The binder covered a mixed surface on its target, a gamma-glutamylcyclotransferase AIG2-like domain-containing protein from Dehalococcoidales. Strands and loops rich in lysine and arginine, with some acidic residues among them, lay beside a hydrophobic patch formed partly by a helix.

Target sequence: MLYFAYGQTLSRKQMKEICPDAAPKQSAALANYKLVFLGYSRKWHGALASIKPSRGDRAKGGLYEISESGLRKLDAHEEFPANSERIKVNVHDDDGNMLEAFTHTRRRSDDEGKPSAEYLAVIQQAYHEWGLI

Starting antibody Fv: VH: QVQLVQSGAEVKKPGASVKVSCKAFGYNFIFSSIHWVRQAPGQGLEWVGWIDTRKGFTYYAQKFQGRVTMTRDTSISTAYMELSRLRSDDTAVYYCARIGWLLGGLDIWGQGTMVTVSS VL: DIQMTQSPSSVSASVGDRVTIACRASESISNELNWYQQRPGKAPQLLIYAADILQSGVPSRFSGSGSGTDFTLTINSLQPEDFATYYCQQDYDGPLTFGGGTKLEIK

Modelled complex:
Amino acid sequence: MLYFAYGQTLSRKQMKEICPDAAPKQSAALANYKLVFLGYSRKWHGALASIKPSRGDRAKGGLYEISESGLRKLDAHEEFPANSERIKVNVHDDDGNMLEAFTHTRRRSDDEGKPSAEYLAVIQQAYHEWGLI
Amino acid sequence: QVQLVQSGAEVKKPGASVKVSCKAFGYNFIFSSIHWVRQAPGQGLEWVGWIDTRKGFTYYAQKFQGRVTMTRDTSISTAYMELSRLRSDDTAVYYCARIGWLLGGLDIWGQGTMVTVSS
Amino acid sequence: DIQMTQSPSSVSASVGDRVTIACRASESISNELNWYQQRPGKAPQLLIYAADILQSGVPSRFSGSGSGTDFTLTINSLQPEDFATYYCQQDYDGPLTFGGGTKLEIK
């Protein structure tokens, strides 16, 4: 099954620690969504990456191939179902193919906040790794 | 030094079209979207739309839908905005601007292009 | 689309004064509010993004506050270069919208 990563799990180093069997595939984008930062993480000392609906925007990310066991590890990492939602989305790869994937979002009722500099650096490096920036 | 440099002022008659260019310097053009914003004389800022410079996806304000076309040429790091069927109330300075990819905000603006529509 | 209302439309002040400018959104935009300064004859410049984060190079006399629907730009100890027009702008929803502007003039 496919998993759409856009935040911490987009980092191949971080994903390997969370879900060792995840195999990176290709970059993709989720139409009419944007990257936001919600809630607070004691580990990172700031808000965590999520996505929300936003007309005309495209949330950039990458696709991983994962197993059912891998999805459960990602559920635990994302604190699903207590602090996150797992959804299915249709993303587009660089060739325009539409692909169905799982992803996680923080609960929309969480307040928007500021991510820490350390957390942003991880995401920024991941974007470079995937050719998104 | 990151900058956006726009084409020069244009004078047009009603019913004509105008195409404004916006050339990027000092950063990788395909990594940041370009927004277009206009300002009529003595008036506020009005968003026209944006283009994803990497893939060319566009999103236009409803007011301009059907009259505006945004394009880019990645080989010369240049975005374009074409506005057709010009009216006198399209007289404005047209700006291009880059959006901050993480937290938003239009962080780099072009110098503006005055487009005057008069009979 | 989300409507942005600024007040006042203009304000007269002296060098050294403190000025506050208000911006209201027609619906909650969380903290996704930006402030721009536009000097006469110049392009706008980003001052503040995410409601209260100063853009690099912006003097500390500028500050932003608010969340939800009500936002404020504060300028402490006005300088001659601060006499300009100020715009708020939301990027909570894809169609960006700006406030009507606030012109800050020398008294």

All structures and binding effects described here were computed, and none was observed experimentally. Residues are numbered sequentially along each chain, not by an antibody convention.

## Heavy-chain Arg54 to phenylalanine

The first variant had phenylalanine in place of heavy-chain Arg54, a CDR-H2 residue that hydrogen-bonded to the backbone of target Gly131. It scored far below the starting design. No reliable complex was obtained, though the ring's inability to donate that hydrogen bond may have contributed.

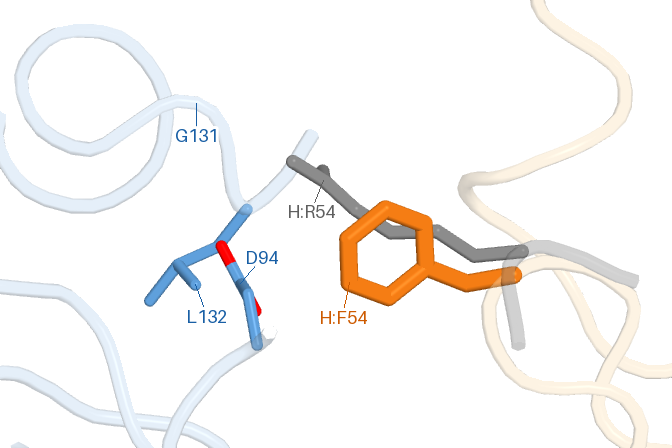
Heavy-chain Phe54 (orange) in place of arginine (gray), laid onto the earlier pose beside target Asp94, Gly131 and Leu132 (blue). These views use one predicted model apiece and draw its polar contacts as dashes; a bond that most other predictions lack is treated as absent in the text.

## Light-chain Glu32 to asparagine

In CDR-L1, light-chain Glu32 formed salt bridges with target Lys34 and Lys52 while lying against the like-charged target Glu112. With asparagine in its place, computed binding went down sharply. The binder could not be positioned with confidence, suggesting that attraction to the lysines had outweighed repulsion from the glutamate.

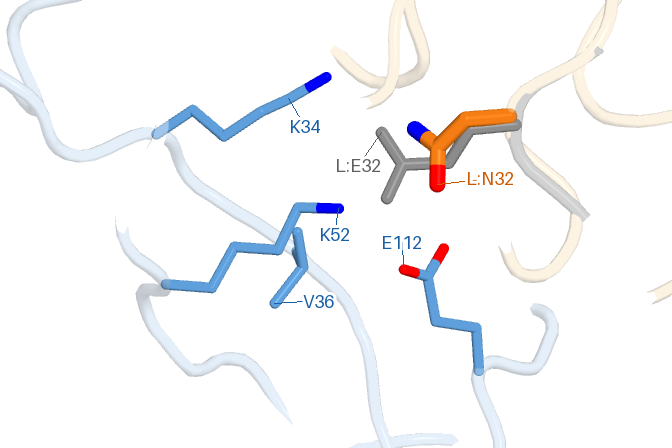
Light-chain Asn32 in place of glutamate, laid onto the earlier pose near target Lys34, Lys52 and Glu112.

## Light-chain Pro95 to serine

Serine was tried in place of light-chain Pro95, which rested against target Arg55 from CDR-L3. The substitution was predicted to be severely damaging and left the binding geometry uncertain. Proline restricts the backbone, so it may have shaped this loop as well as supplying a contact.

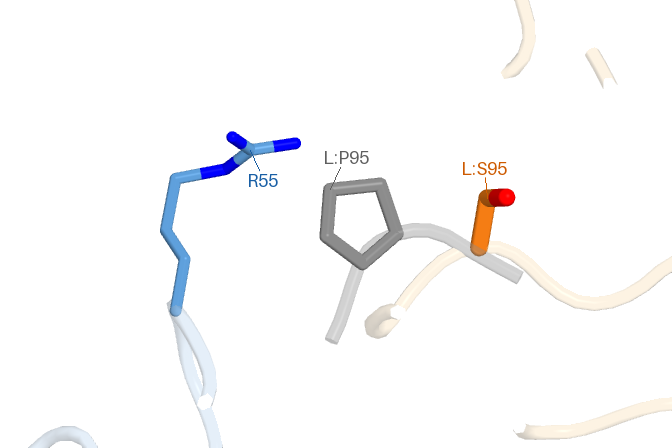
Light-chain Ser95 in place of proline, with target Arg55.

## Light-chain Tyr92 to lysine

Light-chain Tyr92, also in CDR-L3, lay against target Lys52, bonded to it through the backbone, and hydrogen-bonded to target Arg108. Lysine in its place came out far behind in the prediction. No dependable arrangement emerged, but a positive charge probably suited these basic neighbours poorly.

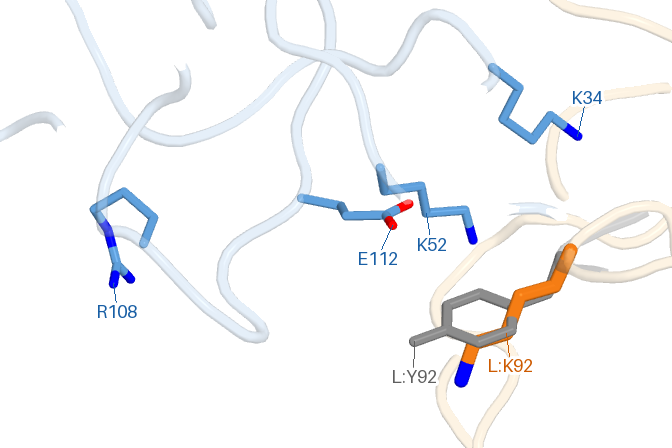
Light-chain Lys92 in place of tyrosine, with target Lys34, Lys52, Arg108 and Glu112.

## Light-chain Ile53 to lysine

This variant carried lysine in place of light-chain Ile53, a CDR-L2 residue touching target Lys114. It scored far below the starting design, which remained the best design so far. Repulsion between the lysines was a plausible cause, although there was no trustworthy model to confirm it.

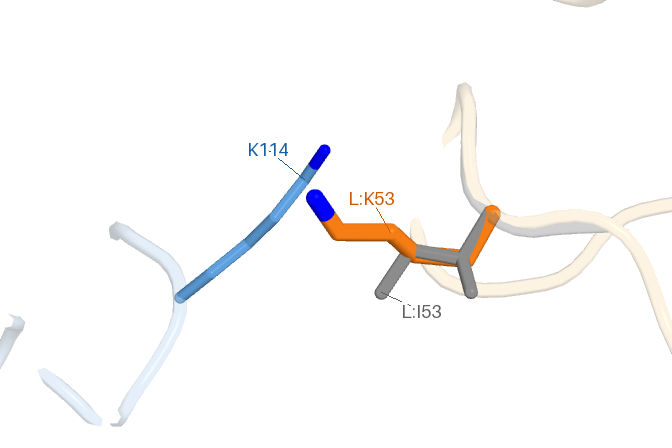
Light-chain Lys53 in place of isoleucine, laid onto the earlier pose beside target Lys114.

## Heavy-chain Lys55 to aspartate

Aspartate in place of heavy-chain Lys55 reversed the charge of a CDR-H2 residue that held target Asp94 by a salt bridge and a hydrogen bond to its backbone. Computed binding went up, and the substitution was carried forward. The aspartate paired with target Arg58, while heavy-chain Trp50 gained contacts along target Gly56, Asp57 and Arg58. Changing partners apparently seated CDR-H2 better against this stretch.

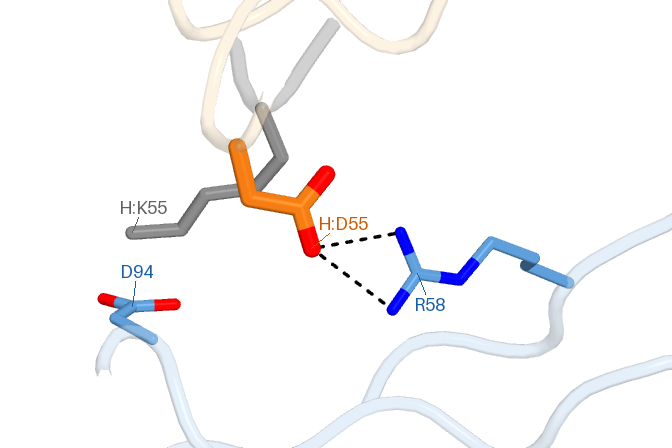
Heavy-chain Asp55 in place of lysine, with target Arg58 and Asp94.

## Light-chain Ile53 to leucine and Gly94 to phenylalanine

Leucine in place of light-chain Ile53 was combined with phenylalanine in place of light-chain Gly94. The isoleucine had touched target Lys114, and the glycine backbone had hydrogen-bonded to target Ser54 and Arg55. The pair was predicted to diminish binding relative to the best design so far. The leucine made no lasting contact, and the phenylalanine exchanged the backbone bonds for packing against target Gly56 and Asp57. Salt bridges to target Lys34 and Arg55 also disappeared. Either substitution could have been responsible.

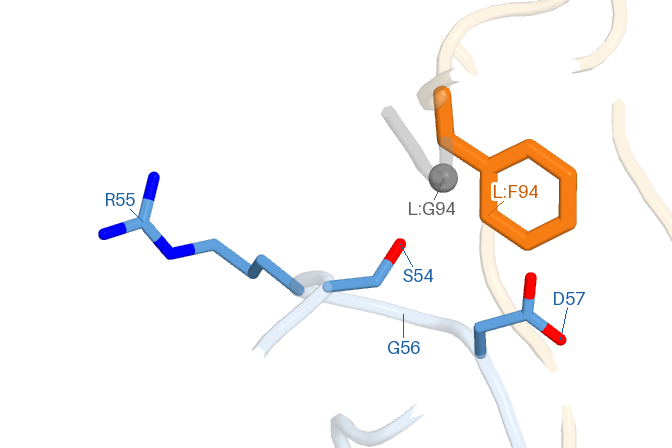
Light-chain Phe94 in place of glycine, with target Ser54, Arg55, Gly56 and Asp57.

## Heavy-chain Tyr59 to threonine

Heavy-chain Tyr59 in CDR-H2 lay across target Arg55 and Gly56. The variant with threonine in its place scored below the best design so far. Threonine still touched the glycine and hydrogen-bonded to its backbone, but no longer reached the arginine, and light-chain Tyr92 lost a backbone bond to target Ser54. The new bond seemed insufficient compensation.

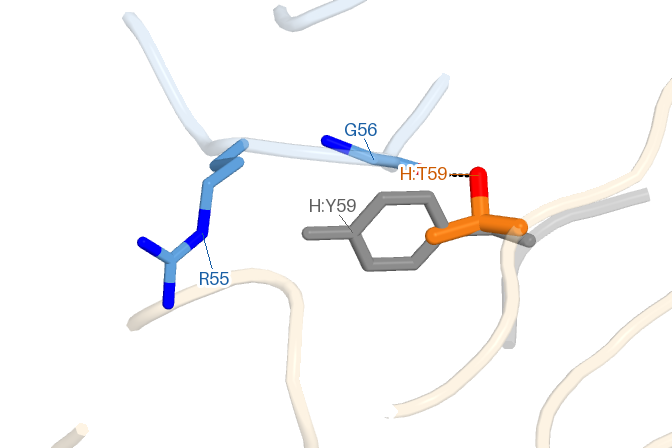
Heavy-chain Thr59 in place of tyrosine, with target Arg55 and Gly56.

## Light-chain Tyr92 to valine

Valine was placed at light-chain Tyr92, which at this stage touched target Lys52 and made backbone hydrogen bonds to it and to target Ser54. The substitution was predicted to be damaging. Valine kept only the bond to the serine, and light-chain Gly94 lost its own bond to that residue. Together with the lysine variant, this suggested a preference for a broad, uncharged side chain against target Lys52.

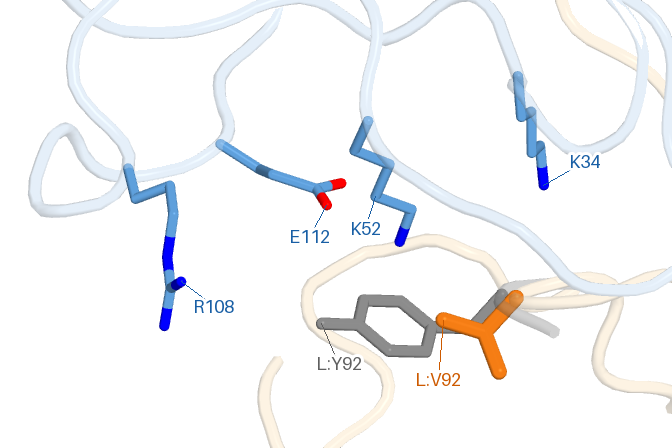
Light-chain Val92 in place of tyrosine, with target Lys34, Lys52, Arg108 and Glu112.

## Heavy-chain Phe31 to serine

Serine in place of heavy-chain Phe31 removed a CDR-H1 ring that contacted target Gly131, Leu132 and Ile133. The variant came out ahead in the prediction and became the best design so far. Serine touched only the isoleucine, but heavy-chain Arg54 now met target Leu132, and light-chain Gly94 gained a backbone bond to target Arg55. A smaller residue may have let its neighbours settle, although packing was also lost, notably by heavy-chain Trp50, and the contacts did not fully explain the gain.

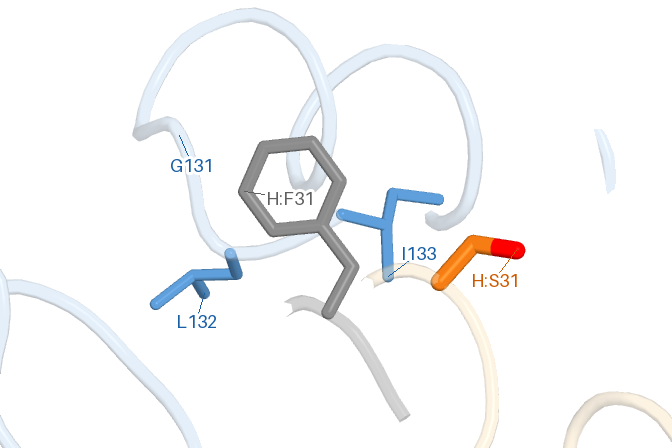
Heavy-chain Ser31 in place of phenylalanine, with target Gly131, Leu132 and Ile133.

## Light-chain Ser30 to glutamine

Light-chain Ser30 in CDR-L1 touched and hydrogen-bonded to target Glu112. Glutamine in its place was predicted to be tolerated, scoring about level with the best design so far, and was not kept. It reached the backbone of the same glutamate, apparently trading one polar contact for a comparable one.

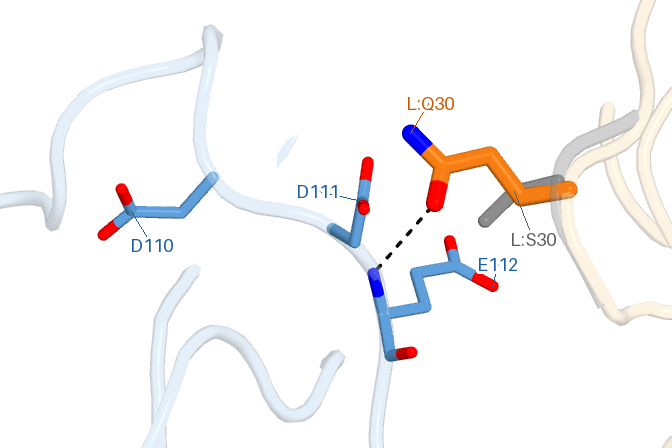
Light-chain Gln30 in place of serine, with target Asp110, Asp111 and Glu112.

## Heavy-chain Tyr59 to isoleucine

Isoleucine was tried in place of heavy-chain Tyr59, which still spanned target Arg55 and Gly56. Computed binding went down. Like threonine, isoleucine contacted only the glycine, implying that a shorter, branched side chain could not stand in for the ring, whether polar or hydrophobic.

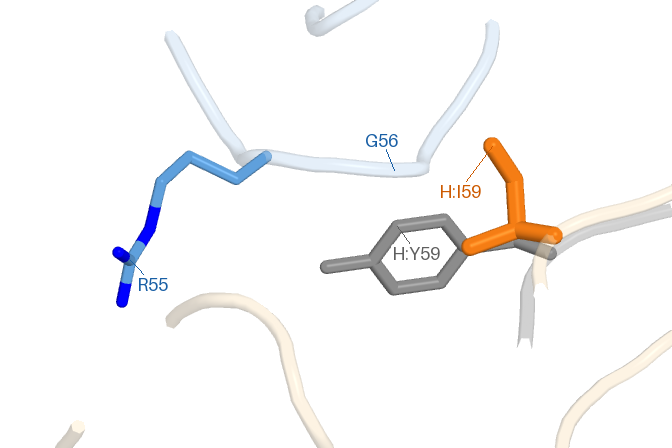
Heavy-chain Ile59 in place of tyrosine, with target Arg55 and Gly56.

## Heavy-chain Phe57 to lysine and light-chain Asp93 to threonine

This variant had lysine in place of heavy-chain Phe57, which lay against target Arg58, and threonine in place of light-chain Asp93, which engaged target Arg55 through packing, a salt bridge and a hydrogen bond. It scored far below the best design so far. The lysine stayed against its arginine, while the threonine retained only the hydrogen bond. Both substitutions made the binder more positive opposite basic residues, a likely penalty that could not be divided between them.

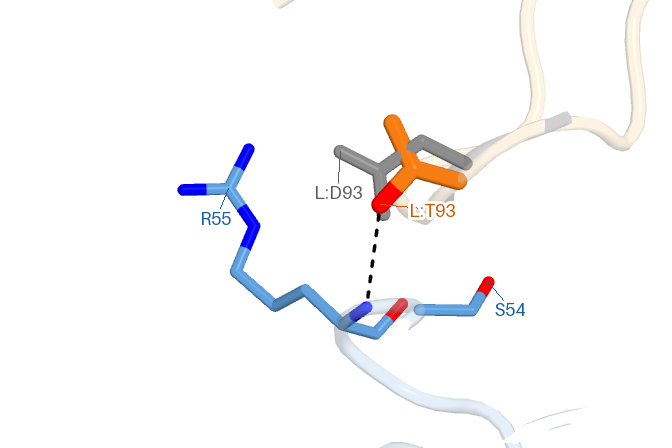
Light-chain Thr93 in place of aspartate, with target Ser54 and Arg55.

## Heavy-chain Asp55 to asparagine

Asparagine in place of heavy-chain Asp55 put a neutral group of similar size where a salt bridge had formed with target Arg58. It was predicted to diminish binding. The amide only grazed the arginine, and heavy-chain Asp52 lost its salt bridge with target Lys60, though some contacts formed elsewhere. Since aspartate scored above both lysine and asparagine, negative charge was probably what mattered.

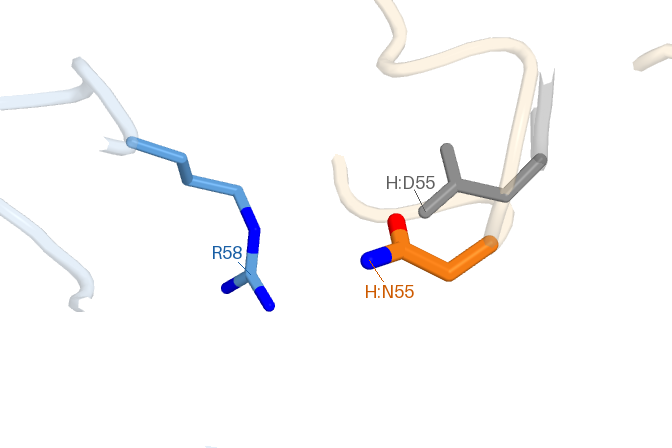
Heavy-chain Asn55 in place of aspartate, with target Arg58.

## Heavy-chain Ile99 to arginine and Leu102 to phenylalanine

In CDR-H3, arginine in place of heavy-chain Ile99 accompanied phenylalanine in place of heavy-chain Leu102. The isoleucine had no persistent target contact, whereas the leucine touched target Leu35 and Phe37. The pair was predicted to boost binding, and both were carried forward. The arginine formed a salt bridge with target Asp57, despite lying near target Lys34. The phenylalanine reached from target Leu35 to the helix residues Leu120, Ile123, Gln124 and Tyr127. Heavy-chain Tyr59 and Trp101 gave up contacts with target Arg55 and Gln124, respectively. The gain may have come from charge pairing, wider hydrophobic coverage or both.

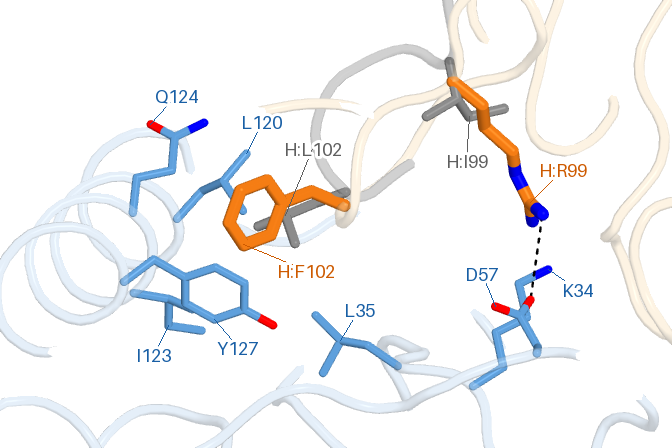
Heavy-chain Arg99 and Phe102 in place of isoleucine and leucine, with target Lys34, Leu35, Asp57, Leu120, Ile123, Gln124 and Tyr127.

## Heavy-chain Arg54 to phenylalanine and Leu103 to tyrosine

Phenylalanine in place of heavy-chain Arg54 was paired with tyrosine in place of heavy-chain Leu103. The arginine had formed a salt bridge with target Asp94 and contacted target Gly131 and Leu132, while the leucine sat against target Phe37, Lys114 and Pro115. The variant came out far behind in the prediction. Both rings made only glancing contact. The earlier result at heavy-chain position 54 suggested that losing arginine could suffice, leaving the tyrosine's effect unresolved.

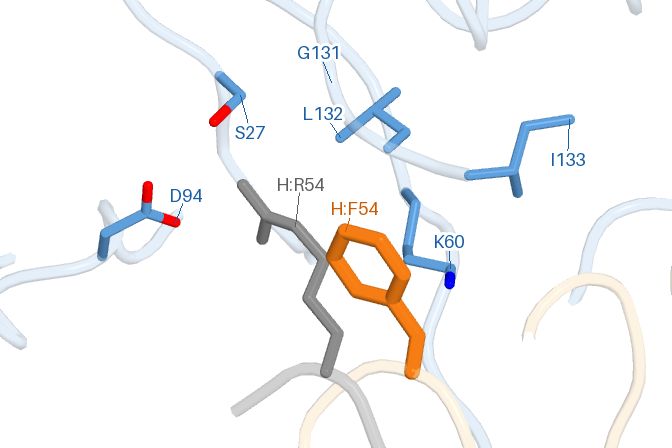
Heavy-chain Phe54 in place of arginine, with target Lys60, Asp94, Gly131 and Leu132.

## The resulting design and the target's preferences

The best design overall carried heavy-chain Ser31, Asp55, Arg99 and Phe102 with an unchanged light chain. It scored far above the starting design, and its interface was predicted with confidence.

Final sequence: VH: QVQLVQSGAEVKKPGASVKVSCKAFGYNFISSSIHWVRQAPGQGLEWVGWIDTRDGFTYYAQKFQGRVTMTRDTSISTAYMELSRLRSDDTAVYYCARRGWFLGGLDIWGQGTMVTVSS VL: DIQMTQSPSSVSASVGDRVTIACRASESISNELNWYQQRPGKAPQLLIYAADILQSGVPSRFSGSGSGTDFTLTINSLQPEDFATYYCQQDYDGPLTFGGGTKLEIK

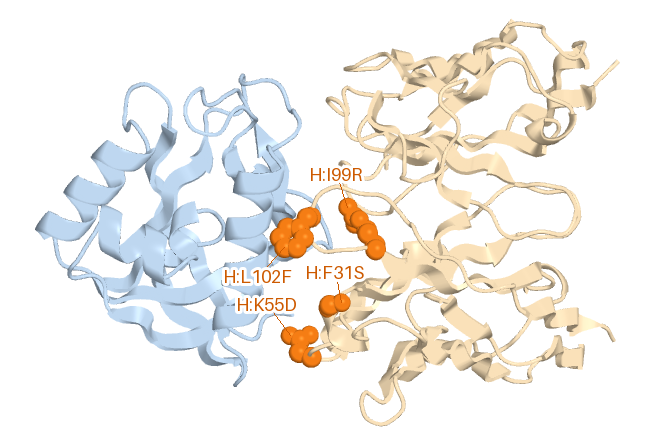
The final complex, with the target pale blue, the binder pale orange and the side chains that differ from the start as orange spheres.

The predictions favored acidic side chains opposite the target's basic residues: light-chain Glu32 at target Lys34 and Lys52, heavy-chain Asp55 at target Arg58 and, less certainly, light-chain Asp93 at target Arg55. They favored arginine at heavy-chain position 54, near target Asp94 and Gly131. Heavy-chain Arg99 and Phe102 were favored as a pair, facing target Asp57 and the hydrophobic helix surface.

Around these contacts, the preferred residues were tyrosine at heavy-chain position 59 and light-chain position 92, proline at light-chain position 95, isoleucine at light-chain position 53, and a small serine at heavy-chain position 31. Light-chain position 30 accepted either serine or glutamine. The predictions argued against placing lysine beside the target's basic residues, neutralizing the binder's paired acids, shortening the contacting tyrosines and, tentatively, adding bulk at light-chain Gly94.